# Shaping a minibinder for ribonuclease P protein component 2

How can a small helical protein fit a surface that is partly oily and partly charged? This site on ribonuclease P protein component 2, from a Candidatus Bathyarchaeota archaeon, mixes alanines and aromatic rings with acidic and basic side chains. A binder must cover the nonpolar patches while leaving polar groups with partners or access to water.

Target sequence: MRDKVRRRYFALKIDSNEKISQKEFMDAVWETILRLYGEYGASKMGLTLINYDADKGLAIIRATHTEIDKFRAAIAFITGMAAKPAAVRIITVSGTLKALHKKIGIKTH

Starting binder, 68 residues: MTAKEAAKKLNKQLDKLDELRAAFYGNEDGKKKKIIKEEIEKNGKIAMKMLIEFLRLQAEEAAEKASQ

A model of the two together, with the target as the first chain:
Amino acid sequence: MRDKVRRRYFALKIDSNEKISQKEFMDAVWETILRLYGEYGASKMGLTLINYDADKGLAIIRATHTEIDKFRAAIAFITGMAAKPAAVRIITVSGTLKALHKKIGIKTH
Amino acid sequence: MTAKEAAKKLNKQLDKLDELRAAFYGNEDGKKKKIIKEEIEKNGKIAMKMLIEFLRLQAEEAAEKASQ
Repeated sequence: MRDKVRRRYFALKIDSNEKISQKEFMDAVWETILRLYGEYGASKMGLTLINYDADKGLAIIRATHTEIDKFRAAIAFITGMAAKPAAVRIITVSGTLKALHKKIGIKTH
Repeated sequence: MTAKEAAKKLNKQLDKLDELRAAFYGNEDGKKKKIIKEEIEKNGKIAMKMLIEFLRLQAEEAAEKASQ
């Protein structure tokens, strides 16, 4: 059976003068999505935080393939997190986590 | 214009915003950062208009298919 929900993995860079915790980041992501698309639109995103590195400002999020244009836009409209100035940029997007890691040069032993 | 075409225009504008933000946080000069921030705000307003248009077209196309 090949028919299944397709997903995309986003490697994201969090830019800020301050360290941003995982909770602060995810709260800002959800707040922005809810503001732009409402609860119905948010329920369709299928977001899962795969990895978060506060020291490097790196996050990996998985989203439902059909919602990637809305997700890209939401990321672009984040201007702050917990009242700290911040922005999020997309480094790359891939269909699998393995391909994503190869693109960003992260190797796990 | 289709929703797909609107999404393509939106994504190009979002790429521009990403470049501006990389420049903003990669710069140490406060005066240069202020100029870049103003460009981010200007281009953000453009991106918002494109997002609204994309969402409108997407909803119209879904409604047309549902009525068939």

All structures and outcomes here come from computation, and none has been checked by experiment. Each variant mutates the current lead, the best binder so far, and is compared with it.

## The target's helical face

Q: In the binder's second helix, F54 rests against target D69. What does F54T do?

A: The variant is predicted to bind much more weakly. T54 has no lasting contact with the target, probably because it is too short to cover what the ring covered. The starting design remains the lead.

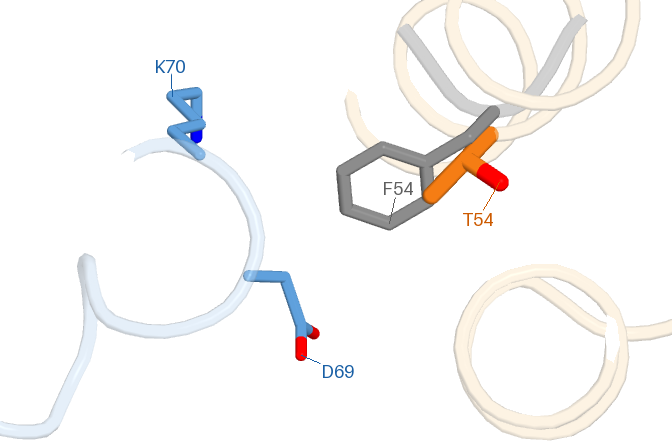
F54T beside target D69 and K70, with the old side chain gray, the new one orange and target residues blue. Only one of the repeated predictions is pictured each time, with dashes for its possible hydrogen bonds; the text follows the consensus of the predictions, so the two can differ.

Q: L14, in the first helix, lies against target R72, A73 and A76. How does L14R fare?

A: Predicted binding is about the same, so L14 stays. R14 keeps R72 and A76, trading A73 for I90. Binder D18 gains a hydrogen bond to the target's I90 backbone, while binder N11 loses one to D69. Arginine's flexible hydrocarbon stem may partly substitute for leucine.

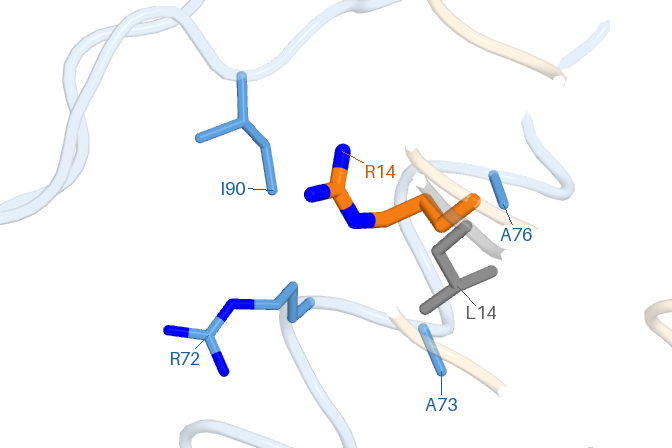
L14R with target R72, A73, A76 and I90.

## The target's strands and the binder's outskirts

Q: First-helix R21 touches target A76 and A87 and hydrogen-bonds to the A76 backbone. What follows from R21P?

A: Much weaker binding is predicted, and the mutation is dropped. The binder cannot be placed reliably on the target. Proline lacks a backbone NH and likely distorts the helix.

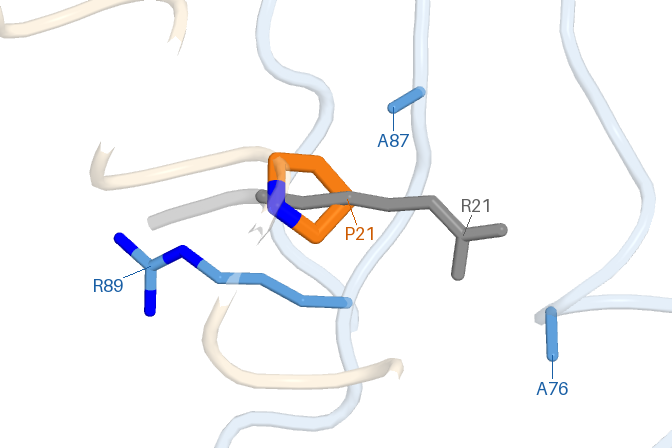
R21P with target A76, A87 and R89.

Q: Its neighbor A22 touches target R89. What about A22K?

A: This variant is predicted to bind more tightly and becomes the current lead. K22 lies against R89, bringing two positive charges close together. Its longer stem may add useful packing, but the contacts do not clearly explain the gain.

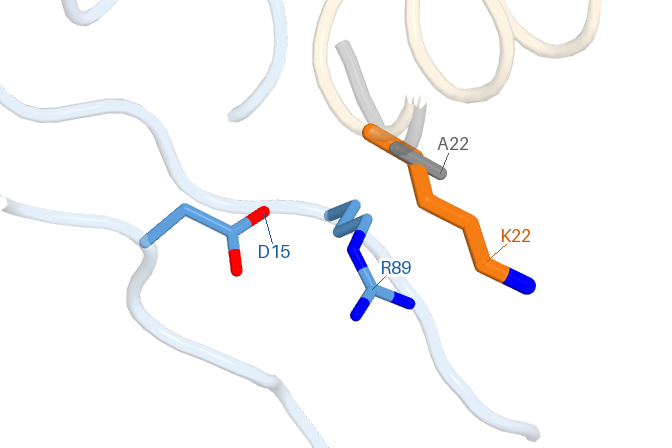
A22K with target D15 and R89.

Q: First-helix Y25 covers target D15, S16 and A86 and hydrogen-bonds to the A86 backbone, while F54 meets D69. What does Y25L/F54K do?

A: The pair is predicted to bind far more weakly and is set aside. No dependable binding arrangement emerges. Removing a ring from each helix plausibly loosens both ends of the interface, though the two effects cannot be separated.

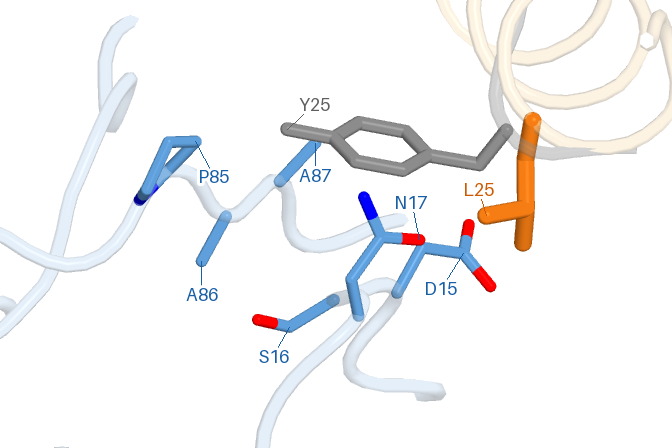
Y25L, overlaid on the earlier design's pose, with target D15, S16, N17, P85, A86 and A87.

Q: Second-helix E60 makes no consistent target contact. How does E60K compare?

A: Predicted binding is essentially unchanged, and E60 is retained. K60 also stays clear of the target, which probably explains why reversing the charge matters so little.

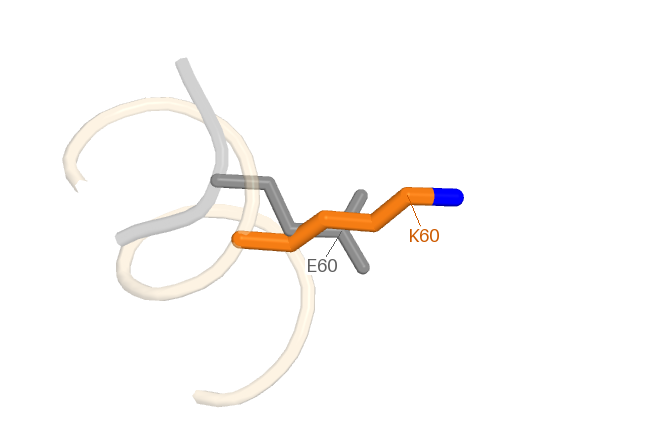
E60K, with no target residue near enough to draw.

## Around target R89

Q: First-helix D18 touches target R89 and hydrogen-bonds to the I90 backbone. R21 touches A87 and hydrogen-bonds to the A76 backbone. What happens with D18G/R21Y?

A: Tighter binding is predicted, and both mutations enter the current lead. Y21 rests on A87, G18 only grazes R89, and both hydrogen bonds disappear. Binder A7 now meets D69. The ring may suit this surface better than a positive charge, but this variant alone cannot assign credit.

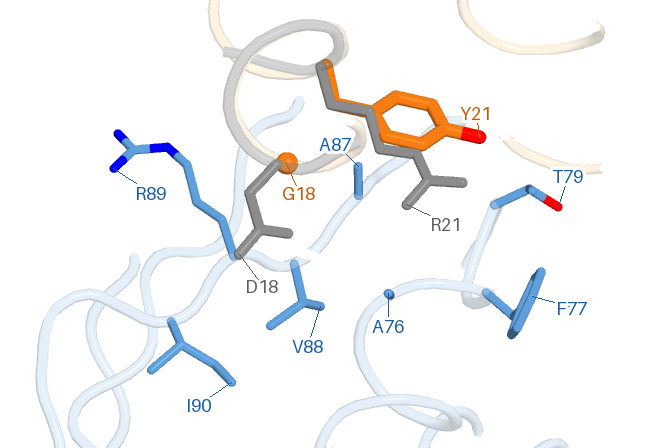
D18G/R21Y with target A76, F77, T79, A87, V88, R89 and I90.

Q: G18 just brushes target R89. What is the effect of G18D?

A: The variant is predicted to bind more tightly and takes over as the current lead. D18 recovers its R89 contact and I90 hydrogen bond, and forms a salt bridge with target R72. That arginine also pairs with binder D15 and hydrogen-bonds to the backbone of binder L14. Binder L51 picks up Y37, while A7 eases off D69.

Aspartate probably helps by organizing this polar network. The lead now differs from the A22K design only by R21Y, so tyrosine earns the credit for the net predicted gain over that design.

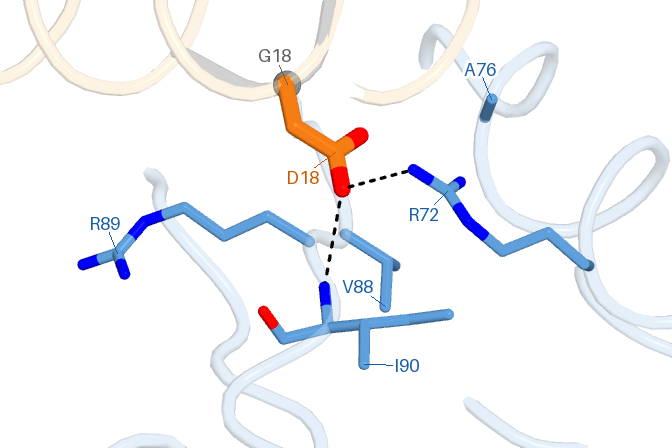
G18D with target R72, A76, V88, R89 and I90.

Q: N27, in the loop between the binder's helices, has no regular target contact. What does N27S change?

A: Predicted binding holds roughly level, so N27 stays. Serine is likewise small and polar, and it does not engage the target either.

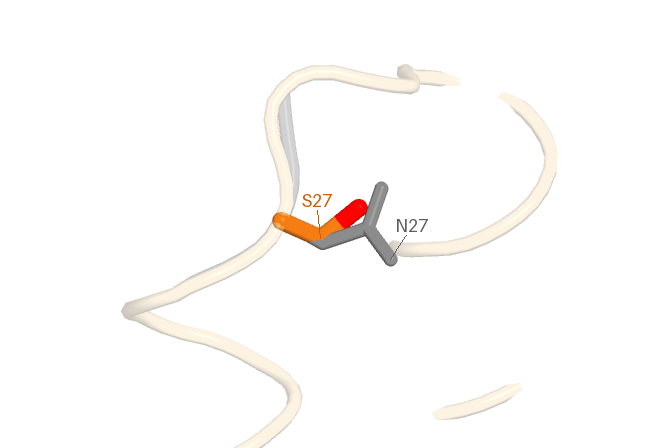
N27S, with no target residue close enough to show.

Q: K22 lies against the like-charged target R89. How does K22R perform?

A: It is predicted to bind much more weakly, and lysine is kept. R22 still touches R89, but binder D18 loses its R72 salt bridge and I90 hydrogen bond, and the L14 backbone loses its bond to R72. Since the charge is the same, arginine's broader tip may be what disturbs the network.

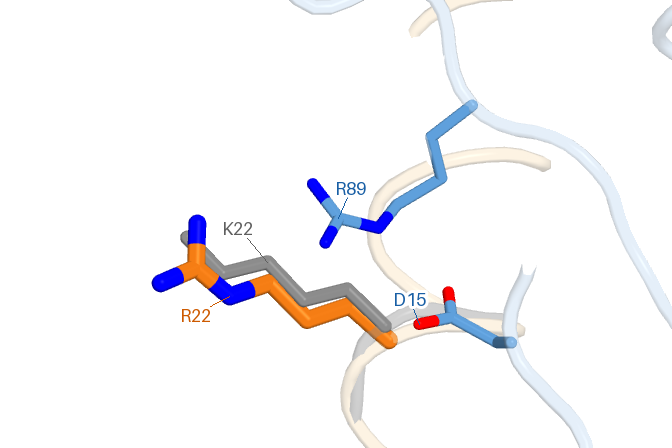
K22R with target D15 and R89.

## The binder's second helix

Q: A47 touches target F77, and F54 touches D69. What results from A47Y/F54Y?

A: Predicted binding is far weaker, leaving the lead unchanged. The variant has no well-defined position on the target. Y47 might crowd F77, or the hydroxyl of Y54 might fit poorly; either or both could be responsible.

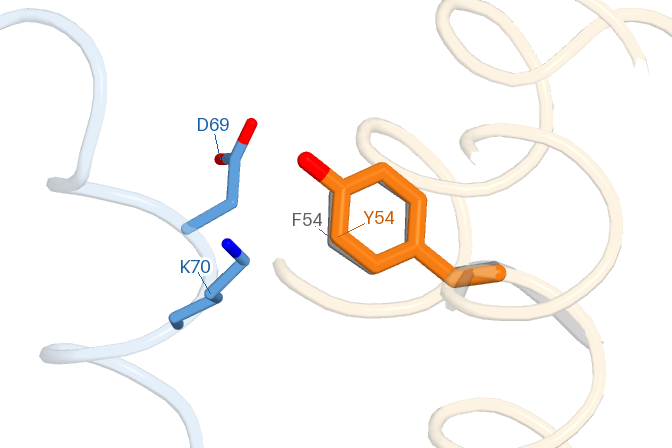
F54Y, overlaid on the earlier design's pose, with target D69 and K70.

Q: M48 contacts target F77, while L55 lies against Y37 and K70. What about M48S/L55A?

A: These mutations are predicted to weaken binding greatly and are discarded. S48 still reaches F77, but A55 loses hold of the target and binder A47 slips off F77. Reduced nonpolar packing is a likely cause, though neither mutation is isolated.

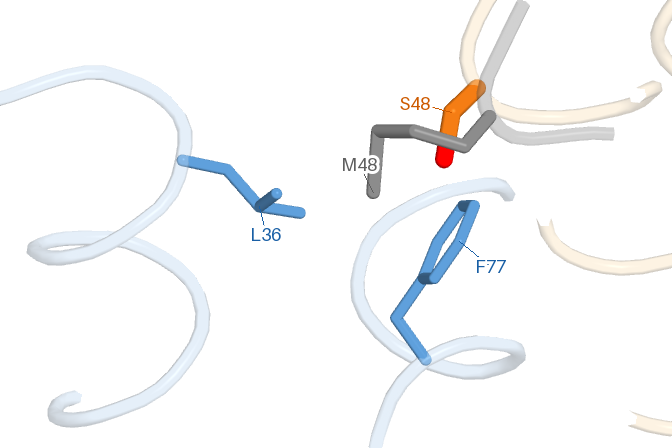
M48S with target L36 and F77.

Q: F54 sits against target D69. How does F54H compare?

A: The variant is predicted to bind more weakly, so phenylalanine stays. H54 only skims D69. Together with the threonine result, this suggests that the position benefits from a large nonpolar ring, even beside an acid.

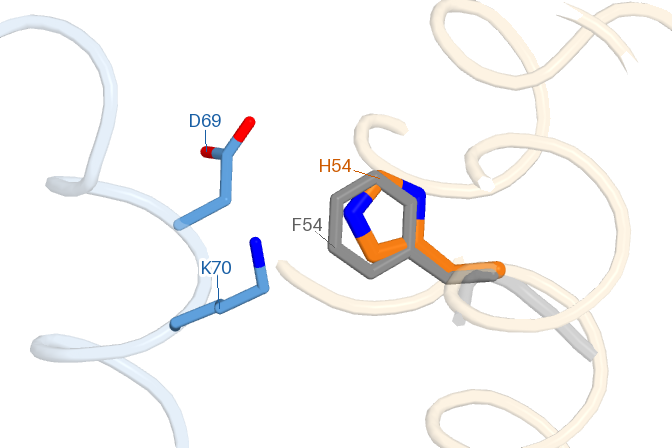
F54H with target D69 and K70.

## The binder's first helix

Q: A7 grazes target D69. L14 touches R72, A73 and A76, and its backbone hydrogen-bonds to R72. What does A7L/L14M do?

A: Much weaker binding is predicted, and neither mutation is adopted. The binder's placement becomes uncertain. L7 could crowd D69, or M14 could fit less snugly, but the cause is unresolved.

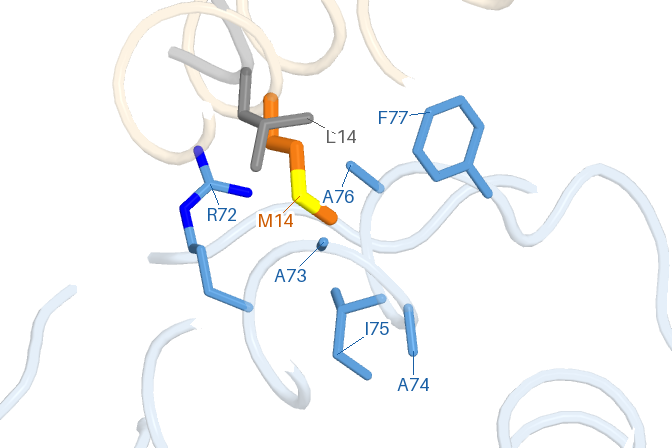
L14M, overlaid on the earlier design's pose, with target R72, A73, A74, I75, A76 and F77.

Q: Starting from those same L14 contacts, what happens with L14F?

A: The variant is predicted to bind far more weakly, and L14 remains. F14 keeps every leucine contact and adds target F77, but binder L51 loses Y37. A rigid ring may wedge the surfaces apart where flexible arginine could adapt in the earlier design. Touching more residues need not mean a better fit.

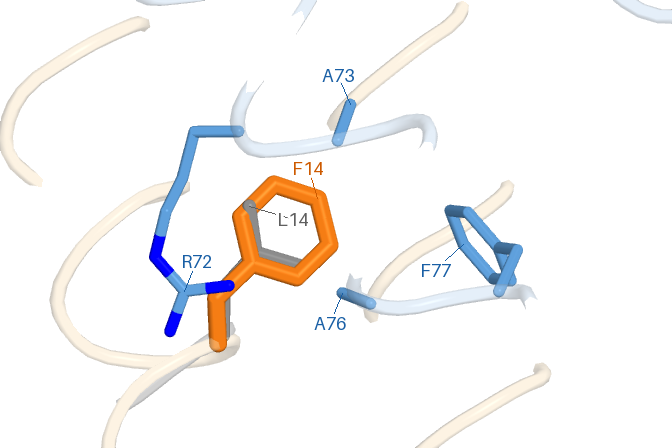
L14F with target R72, A73, A76 and F77.

Q: K22 rests on target R89, with their positive charges close. What is the effect of K22A?

A: Predicted binding weakens greatly, so K22 stays. A22 still touches R89, but target R72 loses its links to binder D18 and the L14 backbone. Arginine at this position lost those links too, suggesting that lysine's particular length and shape support the network indirectly.

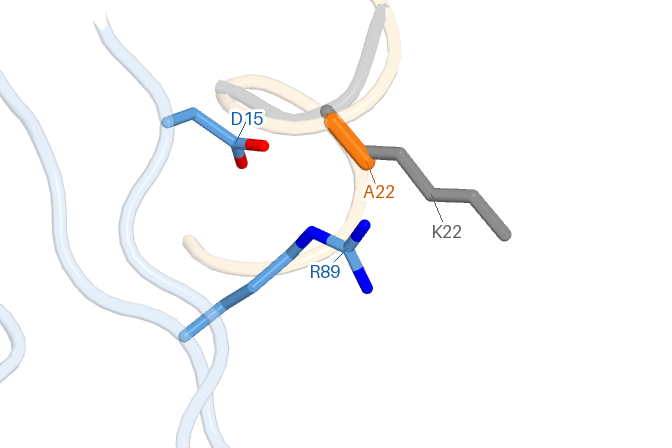
K22A with target D15 and R89.

## What this target wants

The best design overall is the lead reached with G18D, which differs from the start by R21Y/A22K. It is predicted to bind much more tightly than the starting binder, with a confidently modelled interface.

Final binder: MTAKEAAKKLNKQLDKLDELYKAFYGNEDGKKKKIIKEEIEKNGKIAMKMLIEFLRLQAEEAAEKASQ

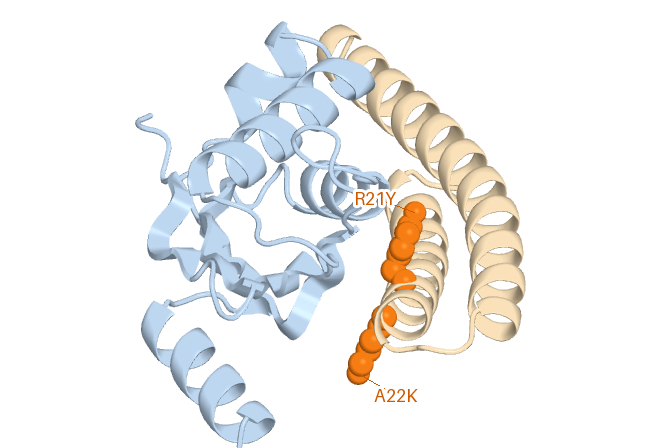
The final complex, with the target pale blue, the binder pale orange and side chains that differ from the start as orange spheres.

On the binder's first helix, the predictions favor aspartate at 18 for target R72 and the I90 backbone, tyrosine at 21 over A87, and lysine at 22 beside R89. Leucine suits position 14 against R72, A73 and A76. Binder N11, D15 and Y25 add contacts with target D69, R72 and the A86 region, respectively, though none was varied alone.

On the second helix, they favor phenylalanine at 54 against target D69. The modelled interface also uses nonpolar A47, M48, L51 and L55 across target L36, Y37, A73 and F77, with binder Q58 hydrogen-bonding to K70. Positions 27 and 60 tolerate the substitutions tried.

The predictions argue against proline at 21, phenylalanine at 14, glycine at 18, alanine or arginine at 22, smaller polar residues at 54, and shortening 48 and 55 together.